The target is acyl carrier protein from bacteria (the sequence may be one domain of it), and the binder is a nanobody; residues are numbered sequentially along each chain shown.

Target sequence: MSHQSESEEHALTDKETIVKELKKVLVEDLFVSIPEGEIKLEDSIASDLGVDSVGLIELVTILEEKYGIEISSDEAASENLRTLDRLSSLVLAKIAARGDEPVVSESRG

Starting binder sequence: QVQLQESGGGLVQPGGSLRLSCAASGTILSLRRTGWYRQAPGKERELVASISSFGSTNRAESVEGRFTISRDNVKNTLYLQMNSLKPEDTAMYYCRDGGTRSWGQGTQVTVSS

Co-folded model of the target and the binder:
Amino acid sequence: MSHQSESEEHALTDKETIVKELKKVLVEDLFVSIPEGEIKLEDSIASDLGVDSVGLIELVTILEEKYGIEISSDEAASENLRTLDRLSSLVLAKIAARGDEPVVSESRG
Amino acid sequence: QVQLQESGGGLVQPGGSLRLSCAASGTILSLRRTGWYRQAPGKERELVASISSFGSTNRAESVEGRFTISRDNVKNTLYLQMNSLKPEDTAMYYCRDGGTRSWGQGTQVTVSS
């Protein structure tokens, strides 16, 4: 790989991908009973999707592992976890701030 | 590691019943939430029902009043009792263990006249 800039340039165009992946995490890992296709960006993760405080802690942990990012307690507080839209934006920002190291899961057989 | 094996699927007429089982091998089901999912062709995998280690359940609106999830910690087995089956329940059914985030192979349920 001769250039790192291509993976960073995909960050903004990849919000839809992160949103799709977050919906799957909510359904498959947080046991949200609303079908993935019915979850909306503006849904409140707590009140509309039914994720309680324990589930929110699990969600942060899963995202840190999945994307190789660190979400501080300040970043996890308040508005960033309110909706899927805000959470996906936080994840995008954290990925961009880390550079390209956690971008690709590489198989090393 | 943990291997999950679903069974109990089959062909059934509308209004019929089936009981799905999910057995864990290699270790016990985790102390976290476990659940049943289903996936019809061309659709996303969706939650059918889940149960916590404390017995708290949640289920999709589409199966409310018809499906019952249960967990037998002695037999290390998760169950889904499916009553009043409808053609729209046709799907591959999977179990999932939240602690290990493992999936089973799936068992096919087909509801047709």

Nothing here was measured: the structures are computed, and every reported effect rests on how a structure prediction model scores the interface.

## Trial 1: S50T

Q: S50 sits in the binder's CDR2, where its small side chain packs against the target's F31. In a hypothetical where the working design acquires S50T, which direction would binding move?

A: Downward, most likely, and by a large amount. The model no longer settles on a confident placement for the candidate, so T50 has no contacts to read. Threonine keeps serine's hydroxyl but is slightly bulkier, which suggests there is little spare room beside F31. The working design stays as it was.

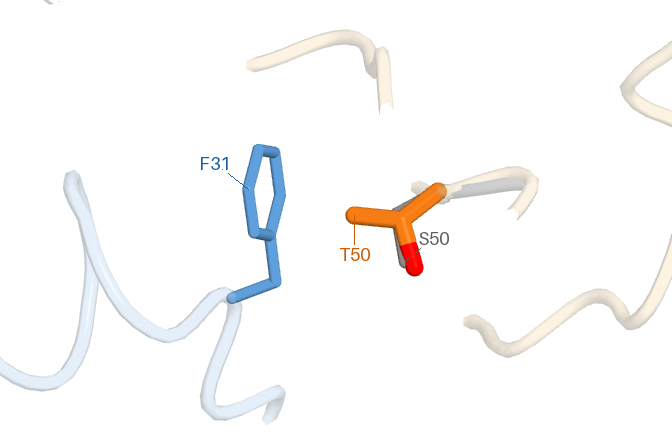
Close-up of S50T laid onto the working design's pose, with the old side chain in gray, the new one in orange and the target's F31 in blue. Only one of the repeated predictions is pictured each time, with dashes for its possible hydrogen bonds; the text counts only contacts that most of the models share.

## Trial 2: N58Y

Q: N58, also in CDR2, uses its side chain to hydrogen-bond to the backbone of the target's F31. Does the N58Y candidate weaken or strengthen the association of the binder with the target?

A: It weakens it, by a wide predicted margin. The binding pose becomes uncertain, and no contact can be assigned to Y58. Tyrosine is much larger than asparagine and lacks its amide group, so the likely problem is a lost hydrogen bond, added bulk, or both. The mutation is not carried forward.

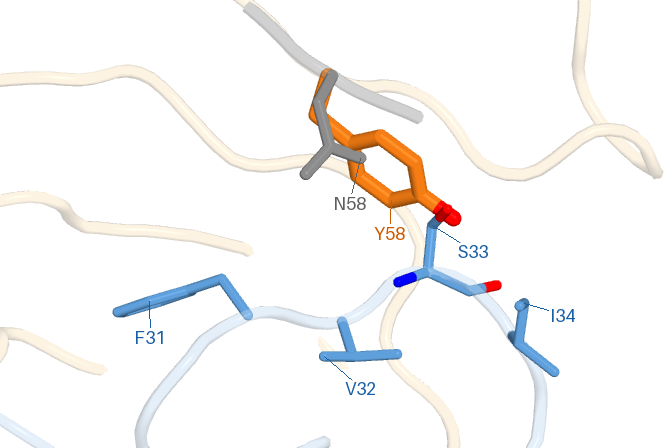
Close-up of N58Y laid onto the working design's pose, with the target's F31, V32, S33 and I34.

## Trial 3: T34Y/R96S

Q: This candidate changes two loops at once. T34 in CDR1 makes only slight contact with the target's F31. R96 in CDR3 does more: it hydrogen-bonds to the backbone of the target's E28 and forms a salt bridge with D29. Does T34Y/R96S improve binding, or is it a liability?

A: It's a liability, and a large one by prediction. Neither new residue has a reliable position against the target. Serine is short and uncharged, so it cannot replace the salt bridge to D29, which probably accounts for some of the loss. How much T34Y adds cannot be told from the pair. The working design is unchanged.

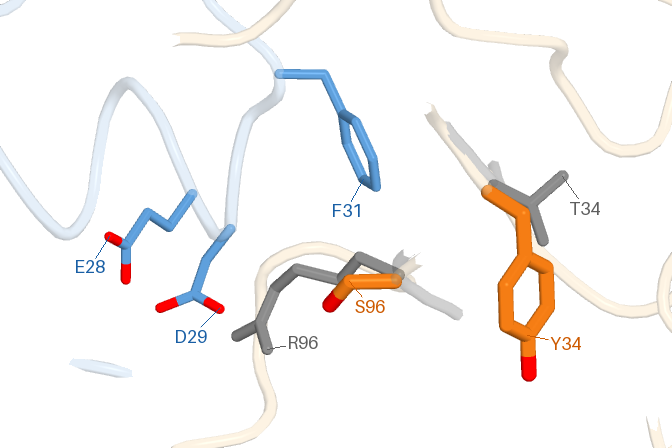
Close-up of T34Y/R96S laid onto the working design's pose, with the target's E28, D29 and F31.

## Trial 4: S50I

Q: Back to S50, the small CDR2 residue against the target's F31. This time the replacement is greasy and branched. Is the S50I candidate worth pursuing for binding?

A: No, it is predicted to bind far worse. The model loses confidence in the complex, leaving I50 without a dependable contact. Isoleucine might seem a natural partner for a phenylalanine, but it is considerably larger than serine, and limited space is again the likely explanation. S50 stays in the working design.

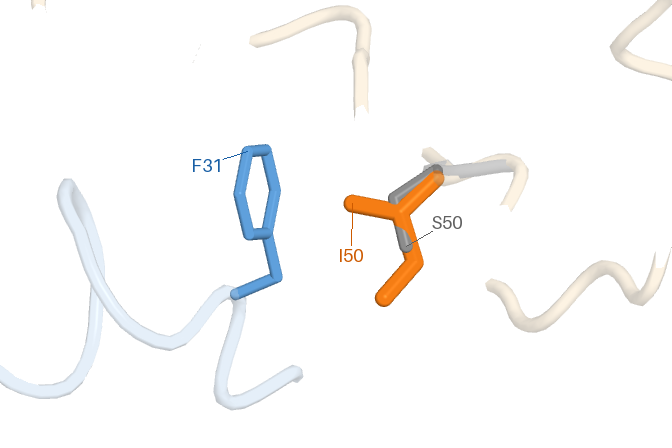
Close-up of S50I laid onto the working design's pose, with the target's F31.

## Trial 5: G35P

Q: G35 lies in CDR1 and just grazes the target's F31. In a hypothetical where the working design acquires G35P, which direction would binding move?

A: Downward, most likely, and steeply. The predicted complex loses its definite arrangement, so P35 cannot be credited with any contact. Glycine has no side chain and a flexible backbone, whereas proline is bulkier and rigid; either difference could plausibly disturb the loop. The mutation is dropped.

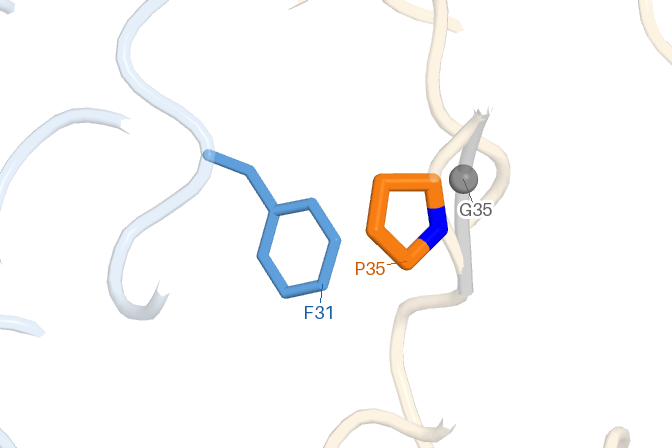
Close-up of G35P laid onto the working design's pose, with the target's F31.

## Trial 6: R32H

Q: R32, in CDR1, forms a salt bridge with the target's E58. Does the R32H candidate weaken or strengthen the association of the binder with the target?

A: It strengthens it, with a large predicted gain, even though H32 holds no steady contact with the target and the salt bridge is gone. The contacts don't explain this. One possibility is that the long, charged arginine cost more to place here than its salt bridge returned. R32H is carried forward into the working design.

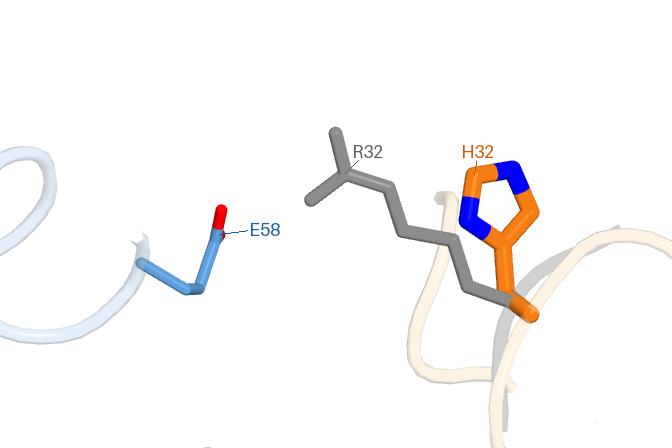
Close-up of R32H, with the target's E58.

## Trial 7: R33N/T34W

Q: Next to the new H32, R33 packs on the target's F31, and T34 brushes the same residue. Does R33N/T34W improve binding, or is it a liability?

A: It's a liability, with a large predicted loss. No trustworthy pose emerges, so neither N33 nor W34 has contacts to report. Asparagine is shorter than arginine and probably covers less of F31, while tryptophan is far bulkier than threonine. The two changes came together, so neither can be singled out. Both are left behind.

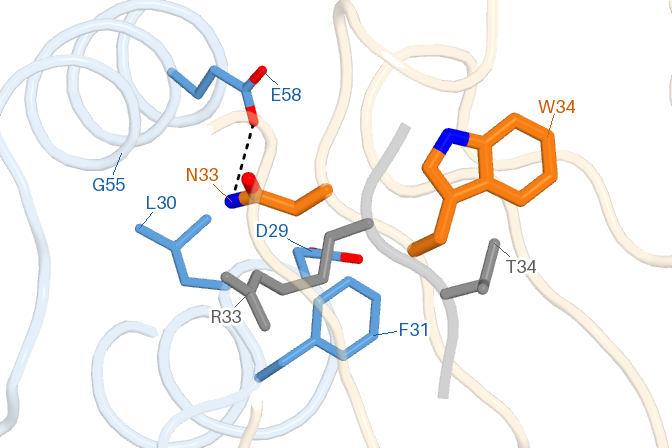
Close-up of R33N/T34W, with the target's D29, L30, F31, G55 and E58.

## Trial 8: G35K

Q: G35 still only skims the target's F31. The target carries many acidic residues, and this mutation adds a positive charge. Is the G35K candidate worth pursuing for binding?

A: No, the prediction is that it binds far worse. The model cannot place the candidate with confidence, and K35 gains no identifiable partner. Lysine puts a long side chain where there was none, so crowding probably outweighs any benefit from its charge. The working design keeps G35.

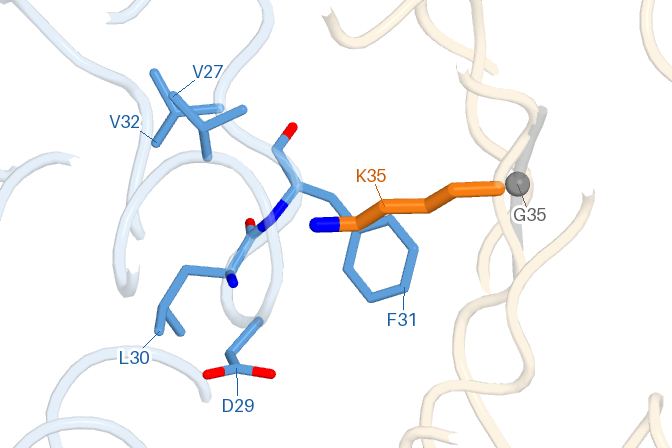
Close-up of G35K laid onto the working design's pose, with the target's V27, D29, L30, F31 and V32.

## Trial 9: R33W

Q: R33 packs on the target's F31, and tryptophan would offer an aromatic surface in its place. In a hypothetical where the working design acquires R33W, which direction would binding move?

A: Downward, most likely, by a large margin. The computed pose is no longer dependable, and W33 has no established contact. Aromatic character alone evidently does not replace arginine here; tryptophan's rigid bulk may fit poorly where a long, flexible side chain lay. R33 remains.

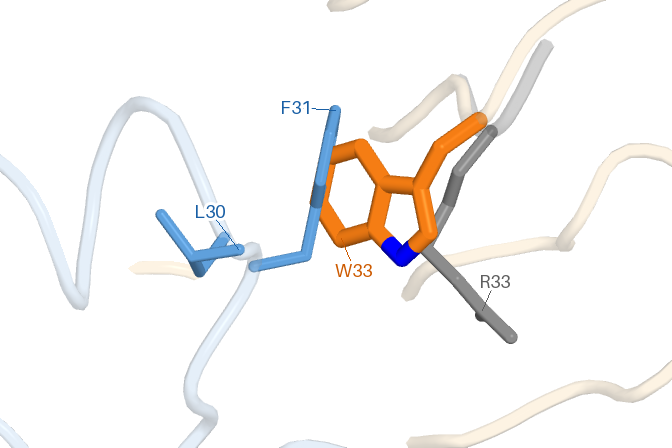
Close-up of R33W laid onto the working design's pose, with the target's L30 and F31.

## Trial 10: G35V

Q: Here G35, lightly touching the target's F31, becomes a compact greasy residue. Does the G35V candidate weaken or strengthen the association of the binder with the target?

A: It weakens it, and the predicted drop is large. The interface again has no well-defined pose, so V35 shows no usable contact. Valine is uncharged and much smaller than lysine, yet it still adds a branched side chain to a position that had none, which is the likely difficulty. The working design does not change.

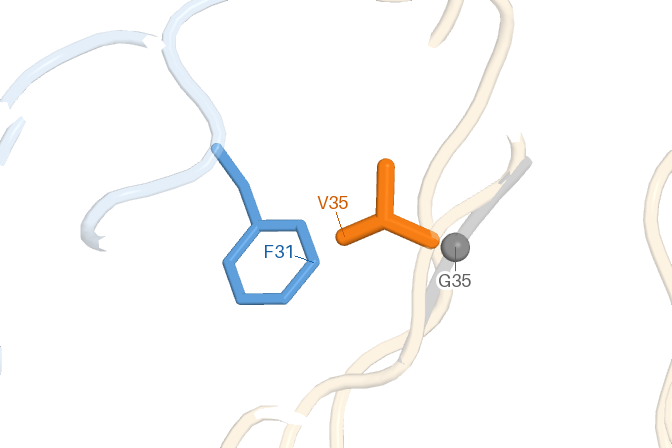
Close-up of G35V laid onto the working design's pose, with the target's F31.

## Trial 11: T34I/R96K

Q: T34 in CDR1 makes slight contact with the target's F31. R96 in CDR3 hydrogen-bonds to the backbone of E28, forms a salt bridge with D29 and, in the current working design, also packs on F31. Does T34I/R96K improve binding, or is it a liability?

A: It improves binding, by a plain predicted margin. I34 still touches F31 only lightly, and K96 keeps all three of R96's interactions. That fits the chemistry, since lysine is also long and positively charged. With the listed contacts unchanged, though, they don't explain the gain, and the pair doesn't show which mutation supplies it. Both join the working design.

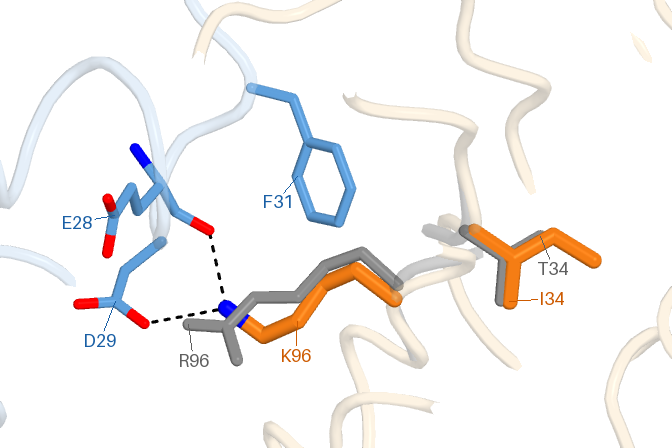
Close-up of T34I/R96K, with the target's E28, D29 and F31.

## Trial 12: I34L/R101M

Q: I34 lightly touches the target's F31. R101, in CDR3, packs on I62 and forms a salt bridge with E65. Is the I34L/R101M candidate worth pursuing for binding?

A: No, it is expected to bind far worse. Confidence in the pose collapses, and with it any reading of L34 or M101. Methionine has no charge and so cannot keep the salt bridge to E65, a probable contributor. The pair alone leaves each mutation's share open. Neither is kept.

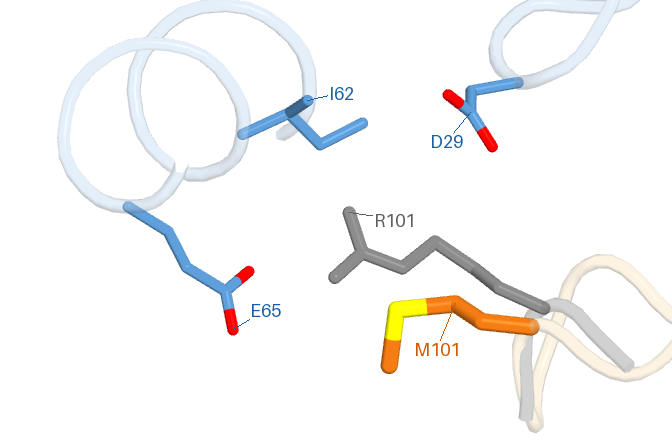
Close-up of R101M laid onto the working design's pose, with the target's D29, I62 and E65.

## Trial 13: G35K, revisited

Q: The same lysine returns at G35, but its surroundings now include I34 and K96. G35 still barely meets the target's F31. In a hypothetical where the working design acquires G35K, which direction would binding move?

A: Downward, most likely, and again by a lot. The model finds no convincing arrangement, and K35 has no contact to speak for it. The changed background does not rescue the mutation, consistent with a long side chain being poorly accommodated here. G35 stays.

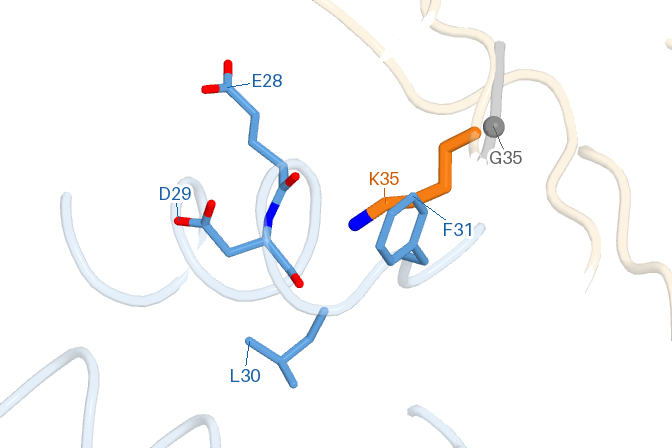
Close-up of G35K laid onto the working design's pose, with the target's E28, D29, L30 and F31.

## Trial 14: I34W/G35S

Q: Two CDR1 neighbors change together, I34 and G35, each in marginal contact with the target's F31. Does the I34W/G35S candidate weaken or strengthen the association of the binder with the target?

A: It weakens it, with a large predicted loss. Neither W34 nor S35 can be placed reliably at the interface. Both replacements are larger than what they replace, so crowding is a reasonable suspicion, but the pair cannot show which one matters more. The working design is kept.

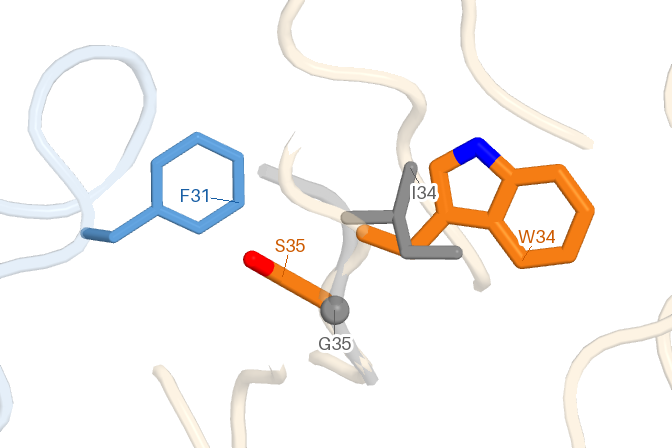
Close-up of I34W/G35S laid onto the working design's pose, with the target's F31.

## Trial 15: S50R

Q: S50 packs on the target's F31 from CDR2, and this mutation gives it a long, positively charged side chain. Does S50R improve binding, or is it a liability?

A: It's a liability, severely so by prediction. The complex loses its confident pose, and R50 forms no contact that can be trusted. Arginine is much larger than serine, so its size probably defeats whatever its charge might offer. S50 is retained.

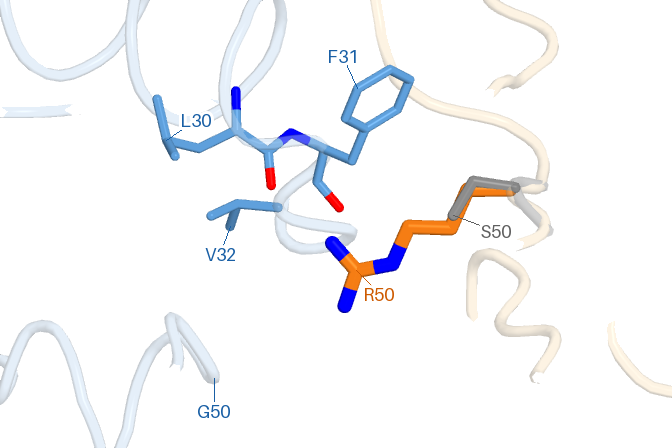
Close-up of S50R laid onto the working design's pose, with the target's L30, F31, V32 and G50.

## Trial 16: G98I

Q: G98, in CDR3, comes only marginally into contact with the target's F31 and E58. Is the G98I candidate worth pursuing for binding?

A: No, the model expects it to bind far worse. It offers no firm position for the binder, so I98's surroundings remain unknown. Isoleucine adds a bulky, branched side chain where glycine had none, which may crowd the interface or restrict the loop. The working design stands.

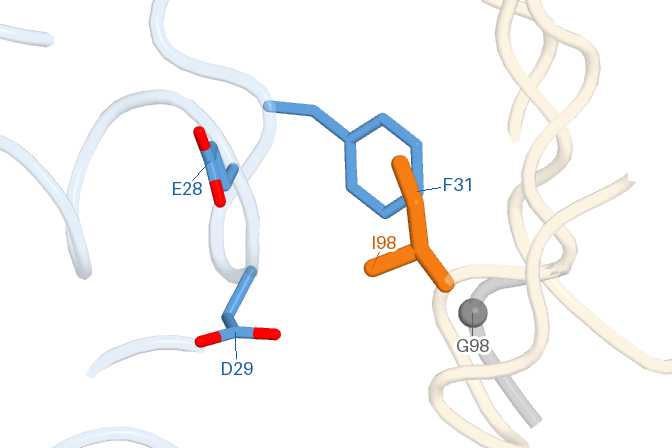
Close-up of G98I laid onto the working design's pose, with the target's E28, D29 and F31.

## Trial 17: I34L

Q: I34 makes light contact with the target's F31, and leucine is an equally greasy residue of the same size, branched differently. In a hypothetical where the working design acquires I34L, which direction would binding move?

A: Downward, most likely, and far. L34 touches F31 as lightly as I34 did, but elsewhere N58 loses its hydrogen bond to the backbone of F31. That loss may explain part of the drop; how a change in side-chain shape leads to it is unclear. I34 is kept.

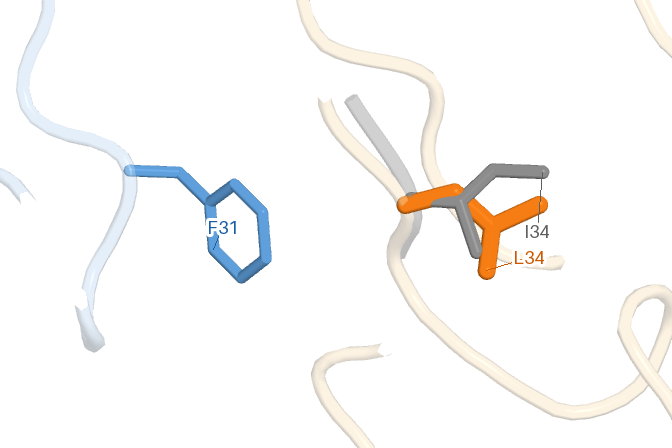
Close-up of I34L, with the target's F31.

## The overall best

The best design is the one reached with T34I/R96K on top of R32H. It is predicted to bind far better than the starting binder.

Final binder sequence: QVQLQESGGGLVQPGGSLRLSCAASGTILSLHRIGWYRQAPGKERELVASISSFGSTNRAESVEGRFTISRDNVKNTLYLQMNSLKPEDTAMYYCKDGGTRSWGQGTQVTVSS

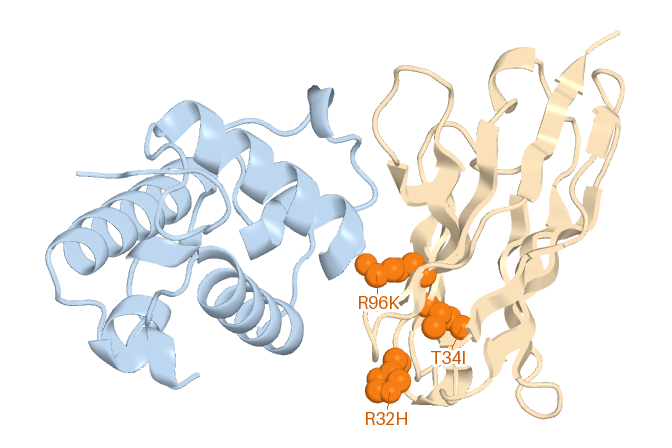
The whole final complex, with the target in pale blue, the binder in pale orange and the side chains that differ from the start as orange spheres.

## What this target wants from a binder

The target's F31 is the center of the modelled interface. R33, Y37, L47, S50 and K96 of the binder all pack on it, and N58 hydrogen-bonds to its backbone. The predictions favor a small residue at 50, since threonine, isoleucine and arginine all fail there, and asparagine at 58, where only tyrosine was tried. Arginine is favored at 33: tryptophan fails alone, and asparagine fails alongside another mutation.

Around F31, the target is acidic. Position 96 appears to want a long, positive side chain for D29 and the backbone of E28; lysine serves, while serine fails in a pair. R101 packs on I62 and pairs with E65, and its one replacement, methionine, also failed in company. Since I34L fails alone too, that trial says little about R101 itself. Charge is not always rewarded, however: at 32, histidine is predicted to beat arginine despite losing the salt bridge to E58.

Glycine is favored at 35 and 98. Proline, valine and lysine each fail at 35, as does isoleucine at 98. At 34, isoleucine belongs to the best design, leucine is much worse, and the large aromatics appear only in failed pairs.

Y37, L47 and W103 also contribute contacts but were never varied. Nor was E44, which packs on the target's E36 despite sharing its negative charge, leaving an open question. Overall, the predictions favor keeping the close packing around F31, placing positive charge where it meets D29 and E65, and avoiding extra bulk at the tight CDR positions.